Client: The target is an L,D-transpeptidase family protein from Streptomyces.

Target sequence: MITVKASGSSATVTAWAKTSAGWKAQFSTSTGRVGSNGVTDGATRRQSTYTTPTGTYTITEGFGVQASGTAMPYHVVTDDDWWVQDPESKYYNSMHSEQGADFPLTESGDRGSEHLINYPTQYAKALVINFNRWPATPGRGAGIFLHINGNGATAGCVSVPRATMDQIMGWITPAAHPRIAIG

Starting minibinder: MELTEEEKEYLYSLYEDIREEGQDKNAFQITVAFGRIISQMRGISLEEAKALVAEALAEHRAARRRR

Predicted structure:
Amino acid sequence: MITVKASGSSATVTAWAKTSAGWKAQFSTSTGRVGSNGVTDGATRRQSTYTTPTGTYTITEGFGVQASGTAMPYHVVTDDDWWVQDPESKYYNSMHSEQGADFPLTESGDRGSEHLINYPTQYAKALVINFNRWPATPGRGAGIFLHINGNGATAGCVSVPRATMDQIMGWITPAAHPRIAIG
Amino acid sequence: MELTEEEKEYLYSLYEDIREEGQDKNAFQITVAFGRIISQMRGISLEEAKALVAEALAEHRAARRRR
Repeated sequence: MITVKASGSSATVTAWAKTSAGWKAQFSTSTGRVGSNGVTDGATRRQSTYTTPTGTYTITEGFGVQASGTAMPYHVVTDDDWWVQDPESKYYNSMHSEQGADFPLTESGDRGSEHLINYPTQYAKALVINFNRWPATPGRGAGIFLHINGNGATAGCVSVPRATMDQIMGWITPAAHPRIAIG
Repeated sequence: MELTEEEKEYLYSLYEDIREEGQDKNAFQITVAFGRIISQMRGISLEEAKALVAEALAEHRAARRRR
């Protein structure tokens, strides 16, 4: 279990292991970041609000420009890899290659998607927060990740210092049934 | 061709996690997401992986209904 306790656009992010004696904190950072407009109710969140959705979400995969050594399913990003944010794409809010794309291969405009290779610092290592997935509903927003801190608040992702992200990637496993709880 | 028992156990564990959170409501989107994972693990095309995933998840859902 990962918990995110937001205060404005900043957050305390804590990793927990379940033990016979209950939940035990494994490590934490107080220098995490969330959306520049803080958190909002995940059930009613809208795209382009610069908010981070509250709620509890699964984590089933990660990605990054660097190898991570994680036990999670993990994709090393190449120039071919996009996170689809085009609301008209049948692949909205998923990773997809340029081959067979039904979305514009651009980051610009109302139909733009994320070209993941362009963020070598923030997406050196990342985990997908499964907000607005299965179904992915256009208008609620796409591409909510747990990634490495940039220069400030995010557009909606959760971010942590690189050292903390490295700890998370080495600690997280599918067998632990990981969740992230954002509040 | 079909998934190994280890691959099925891995896939079903991920599926039960999303099911527990109510994130199991679009079979197409799930098959794409999990198909991408299997495609990378096996070095096979996304379409082949999606077919294997769709069959395995259908089998899993059928087994759950018999419980």

Consultant: All structures and binding changes here are computed predictions, not measurements.

Client: The first variant makes the binder mutations E7D, L14I, R36H and Q40M. E7 has no steady partner, L14 rests on the target's T60, R36 forms a salt bridge with its D81, and Q40 hydrogen-bonds to its Y74 and H75. Does this hurt binding?

Consultant: Yes, predicted binding suffers badly. No reliable pose emerges, so the cause is unclear and the parent sequence stays.

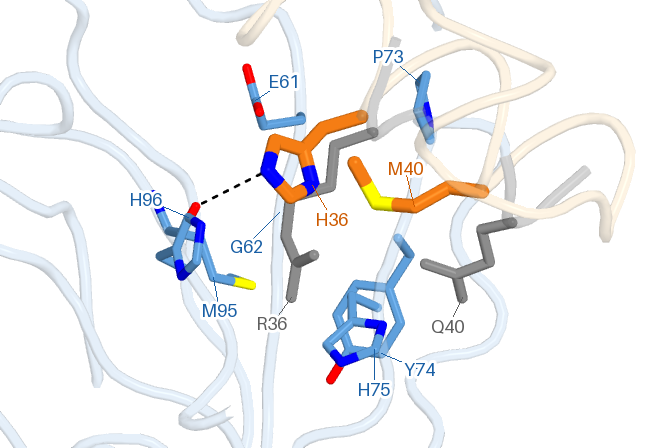
Q40M and R36H near the target's Y74, H75 and M95, with old side chains gray, new ones orange and target residues blue. The close-ups each come from a single predicted structure, whose polar contacts are dashed; the text counts only contacts that most of the models share.

Client: Next come L14H, I18V, N26H and R36K. I18 and N26 both contact the target's W134. Claim: variant and parent bind about equally. True or false?

Consultant: False; the variant is predicted to bind far worse, with no dependable placement. Less nonpolar surface at binder positions 14 and 18 may contribute.

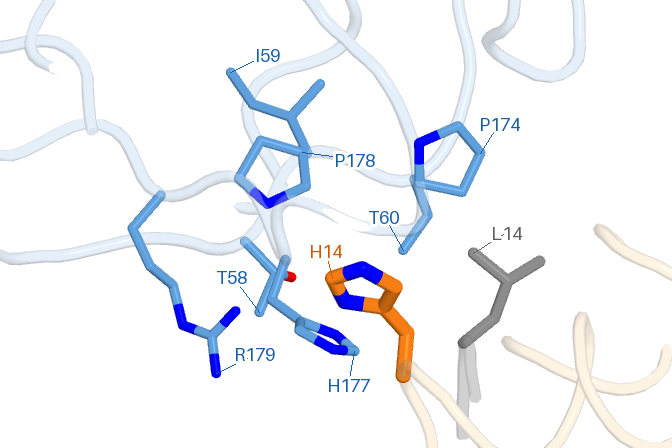
L14H overlaid on the parent's pose, near the target's T60 and H177.

Client: Is binding enhanced by L14E, D17A, Q23R and R36Q? D17 engages the target's H177 and R179, while Q23 hydrogen-bonds to its T58 and N130.

Consultant: No, it is greatly diminished in the model, and the pose is uncertain. Putting a charge in place of L14's nonpolar contact could be costly.

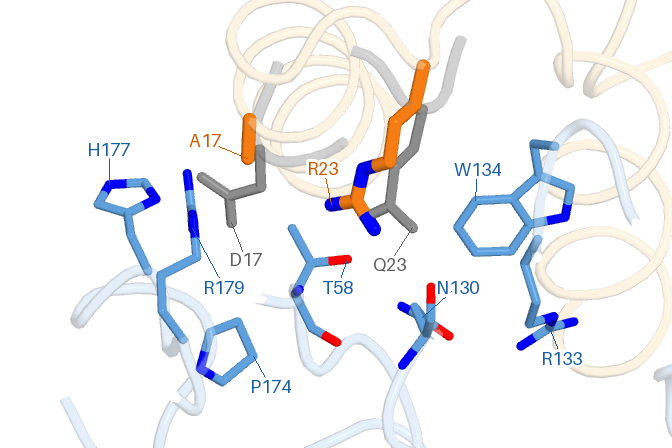
Q23R and D17A overlaid on the parent's pose, near the target's N130, H177 and R179.

Client: Do E7D, A33S, R36N and Q40A do anything to binding? A33 sits against the target's W134, and R36 touches its M95 besides D81.

Consultant: Yes, they greatly strengthen predicted binding, and this becomes the parent sequence. S33 hydrogen-bonds to the target's R133 and W134, and N36 to its M95 backbone. A40 only grazes the target, D7 stays unengaged, and binder I37 gains the target's T60 and E61. Shorter side chains may let the second helix settle closer, though no mutation can be credited alone.

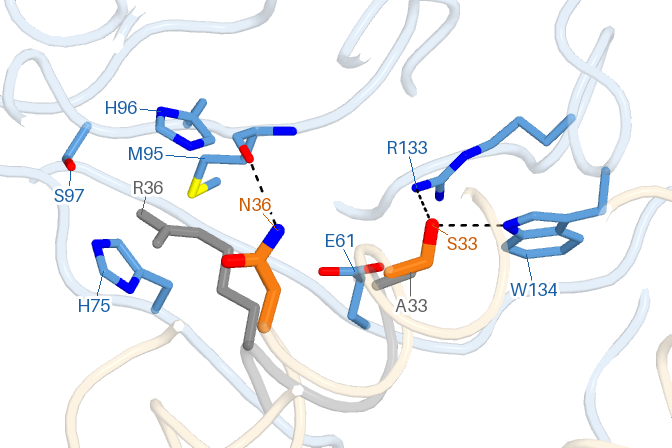
R36N and A33S beside the target's M95, R133 and W134.

Client: Gain, loss or no change from D17K, I18L, E20N and I37L? D17 and E20 form salt bridges with the target's R179, I18 meets its W134, and I37 its T60, E61 and P73.

Consultant: A large predicted loss, without a credible pose. Removing both acids and placing lysine near the target's arginine plausibly creates repulsion.

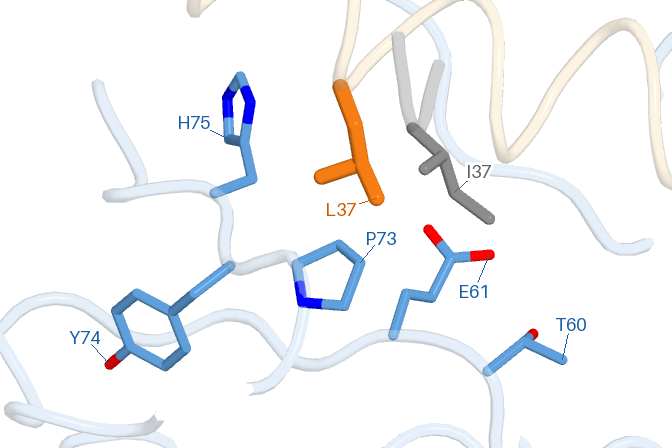
I37L overlaid on the parent's pose, near the target's T60, E61 and P73.

Client: E21 pairs with the target's R179, K25 shares a backbone hydrogen bond with its W134, and N36 bonds to its M95. Describe the change in predicted affinity from E21Y, K25R and N36R.

Consultant: It falls. Y21 reaches the target's T56, T58 and R179, and R36 keeps the M95 bond, but R25 loses its hold on W134. That loss, or the missing salt bridge, may outweigh the new contacts.

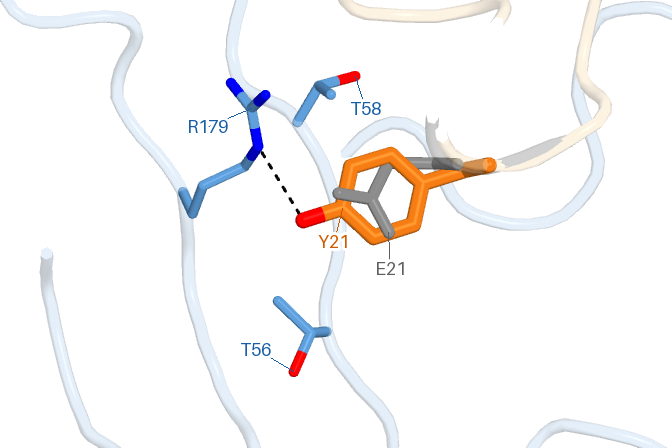
E21Y beside the target's T56, T58 and R179.

Client: Do D17Y, G22I and Q23E hurt binding? D17 holds the target's H177 and R179, G22 skims its W134, and Q23 bonds to its N130 and R133 backbones.

Consultant: No, predicted binding is essentially unchanged, so the parent stays. Y17 spreads across the target's T58, T60 and H177 through R179, while I22 and E23 meet W134. These gains seem to offset the lost salt bridges to R179.

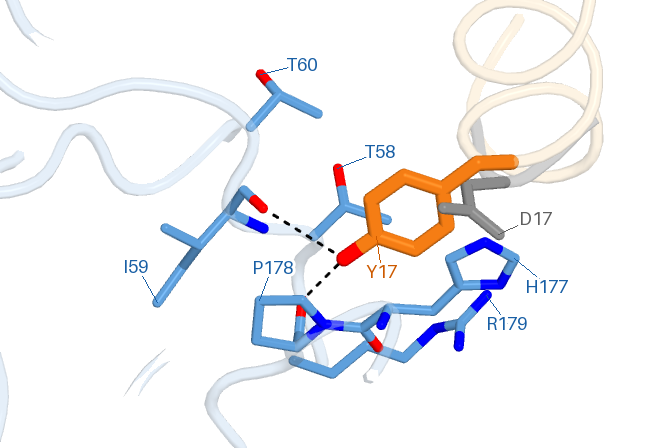
D17Y among the target's T58, T60, H177 and R179.

Client: Consider K25L, S33Y and A40M. K25 and S33 bond to the target's W134, and A40 brushes its Y74 and H75. Claim: binding stays about equal. True or false?

Consultant: False; it is predicted to be far worse. L25 disengages, although Y33 reaches the target's Y92 through S94 and M40 contacts its E61 and M95. The added bulk may shift the binder, whose first helix loses contacts.

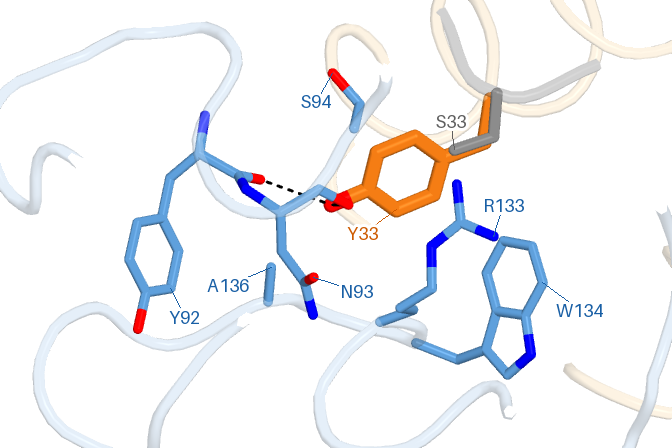
S33Y beside the target's Y92, S94 and W134.

Client: Is binding enhanced by Q23L, Q29M, V32F and I37N? Q29 hydrogen-bonds to the target's A136 backbone, V32 leans on its Y91, and I37 covers its P73.

Consultant: No, the model has it sharply diminished and cannot place the binder reliably. Both glutamines lose side-chain hydrogen bonding, and polar asparagine probably suits the proline surface poorly.

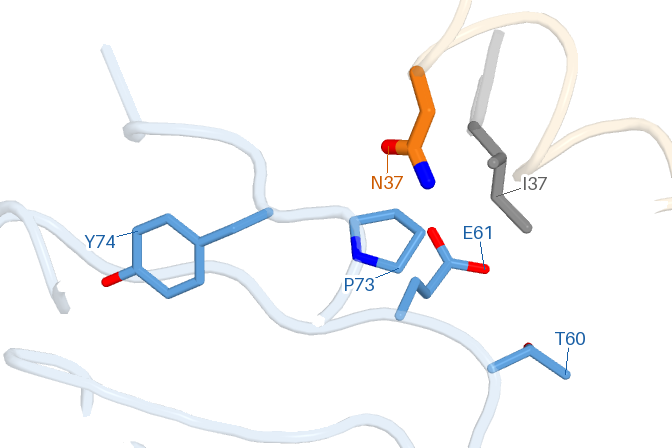
I37N overlaid on the parent's pose, near the target's T60 and P73.

Client: Do G22Q, Q29N and N36S do anything at all? G22 lies near the target's W134, while Q29 and N36 bond to its backbone.

Consultant: Yes, they severely weaken predicted binding and leave the pose unresolved. N29 and S36 are still polar but may be too short for those bonds.

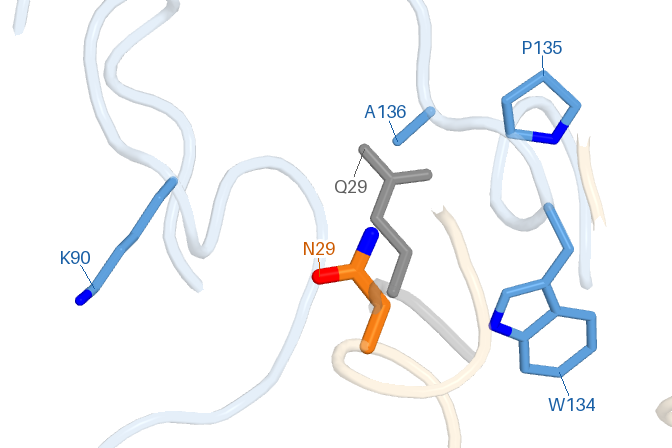
Q29N near the target's P135 and A136.

Client: Gain, loss or no change from D17E, I18M, N26V and Q29F? D17 engages the target's H177 and R179, I18 its W134, and N26 and Q29 its P135.

Consultant: A heavy predicted loss, with no trustworthy pose. Phenylalanine cannot replace Q29's hydrogen bond to A136, which is one possible cause.

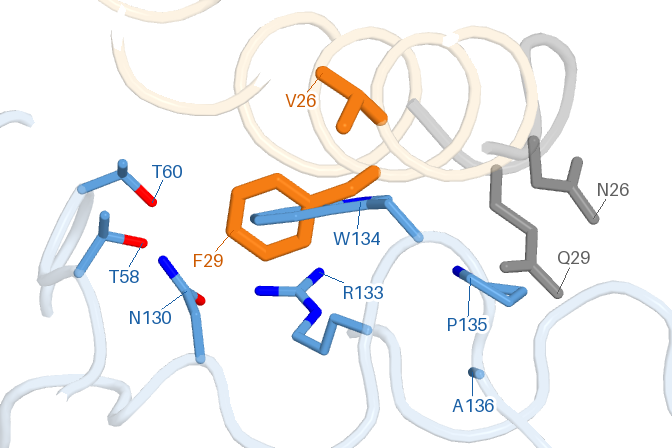
Q29F and N26V overlaid on the parent's pose, near the target's P135 and A136.

Client: Describe the change in predicted affinity from I18M, K50M and R65A. I18 touches the target's W134, K50 grazes its Y91, and R65 has no steady partner.

Consultant: It rises, making this the parent sequence. M18 keeps the W134 contact, while M50 and A65 have no lasting ones. Binder S13 gains a hydrogen bond to the target's H177, and N36 a backbone bond to its H75. Flexible methionine may fit the tryptophan better, but I18M also appears in the previous variant and is never isolated.

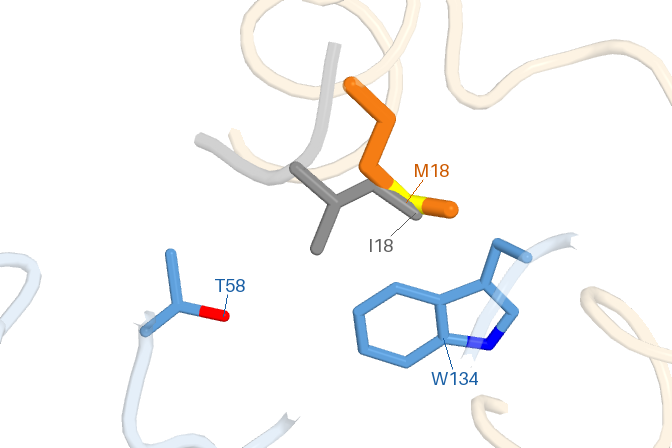
I18M beside the target's T58 and W134.

Client: Do M18K, N36S and I37V hurt binding? M18 meets the target's W134, N36 its H75 and M95, and I37 its P73.

Consultant: Yes, predicted binding drops steeply. K18 keeps W134 and bonds to the target's T58, V37 keeps P73, and S36 switches to its E61. Losing both of N36's bonds, or bringing a charge beside the tryptophan, could explain it.

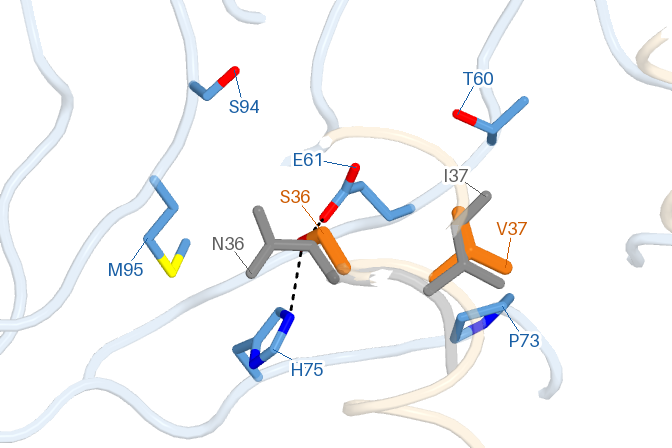
N36S and I37V near the target's E61, P73, H75 and M95.

Client: Take L14F, D17E and F28V. L14 contacts the target's T60 and H177, D17 bonds to H177, and F28 lies against its K90 and Y91. Claim: binding is about equal. True or false?

Consultant: False; it is predicted to be worse. E17 and V28 retain their partners, while F14 trades H177 for the target's W134 and binder I30 loses W134. The larger ring may disturb the fit there.

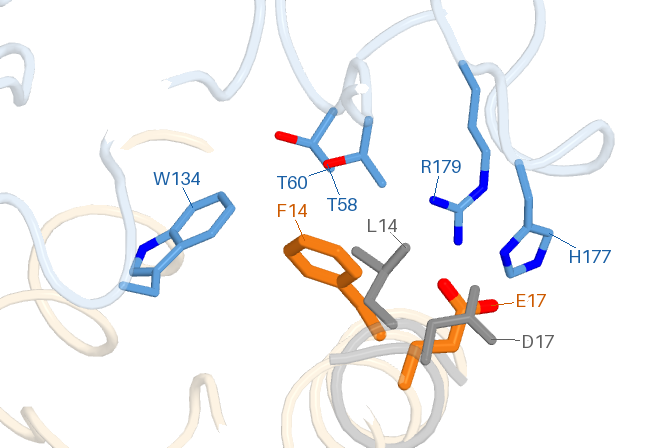
L14F and D17E near the target's T60, W134 and H177.

Client: Is binding enhanced by L14I, N26Q, V32R and S33A? L14 touches the target's T60 and H177, N26 is now free, V32 meets its Y91, and S33 bonds to its R133 and W134.

Consultant: No, predicted binding is much diminished, and the placement is doubtful. Losing serine's hydroxyl is a plausible contributor, as is replacing valine with a long, charged side chain.

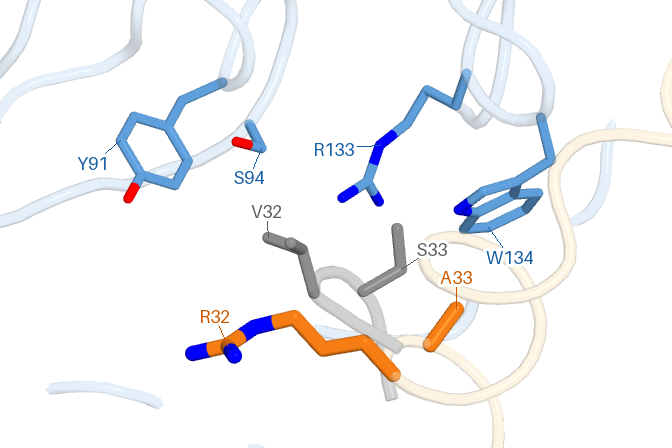
S33A and V32R near the target's Y91, R133 and W134.

Client: Do S13E, Q23R, N26K and V32D do anything? S13 bonds to the target's H177, Q23 rests on its W134, and V32 on its Y91.

Consultant: Yes, they weaken modelled binding greatly, and no convincing pose forms. Of the new charges, aspartate seems especially ill suited to V32's nonpolar contact.

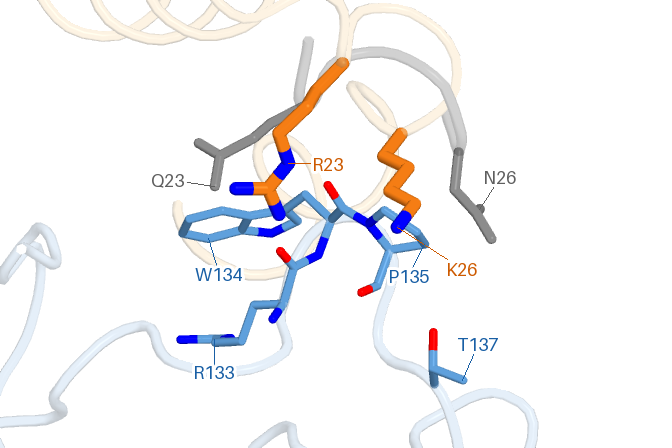
Q23R and N26K overlaid on the parent's pose, near the target's R133, W134 and P135.

Client: Gain, loss or no change from S13D, N36R and S39E? S13 bonds to the target's H177, N36 to its H75 and M95, and S39 skims H75.

Consultant: A large predicted loss. D13 and E39 hardly engage, and R36 keeps only the M95 bond. Binder A40 and M41 lose the target's P73, suggesting that arginine's bulk displaces this end of the helix.

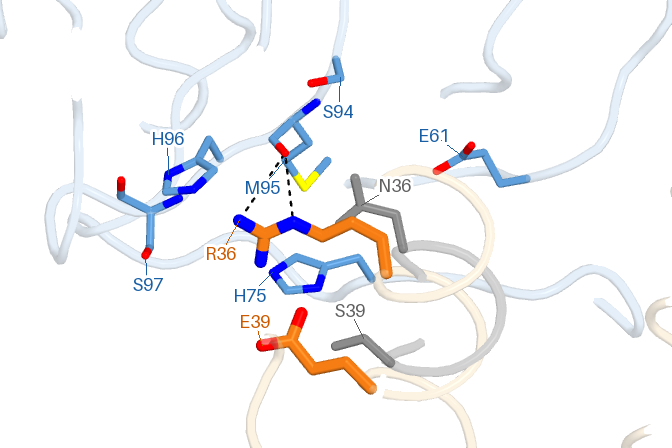
N36R and S39E near the target's H75 and M95.

Client: Which design comes out best?

Consultant: The one carrying E7D, I18M, A33S, R36N, Q40A, K50M and R65A. It is predicted to bind far better than the start, with a confidently modelled interface.

Final sequence: MELTEEDKEYLYSLYEDMREEGQDKNAFQITVSFGNIISAMRGISLEEAMALVAEALAEHRAARARR

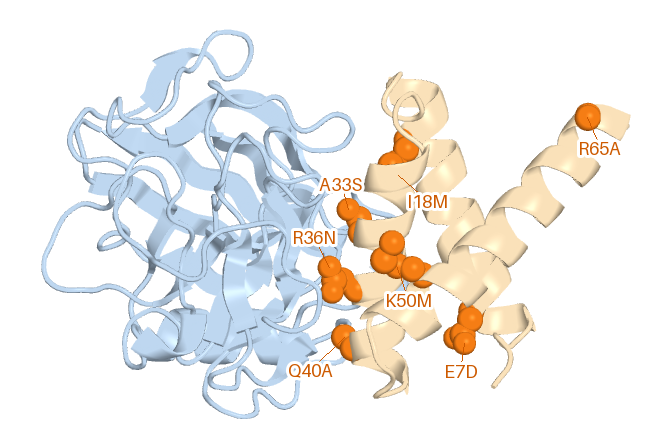
The final complex, with the target pale blue, the binder pale orange and side chains that differ from the start as orange spheres.

Client: What does this target want from a binder?

Consultant: The predictions favor nonpolar contacts supported by short polar side chains, although mutations always come in groups, so individual preferences are inferred. The target's W134 is central, met by the binder's M18, Q23, I30 and hydrogen-bonding S33. Binder L14 covers the target's T60, F28 and V32 its Y91, and I37, a small A40 and M41 its P73.

Hydrogen bonds run from the binder's Q29 and N36 to the target's A136 and M95 backbones, and from S13 and D17 to its H177. Position 17 can also take tyrosine, at least alongside G22I and Q23E.

The predictions argue against charges at binder positions 14, 18 and 32, bulk at 33 and 40, and replacing Q29 or N36. Even conservative swaps at L14 and I37 appear only in variants predicted to bind worse.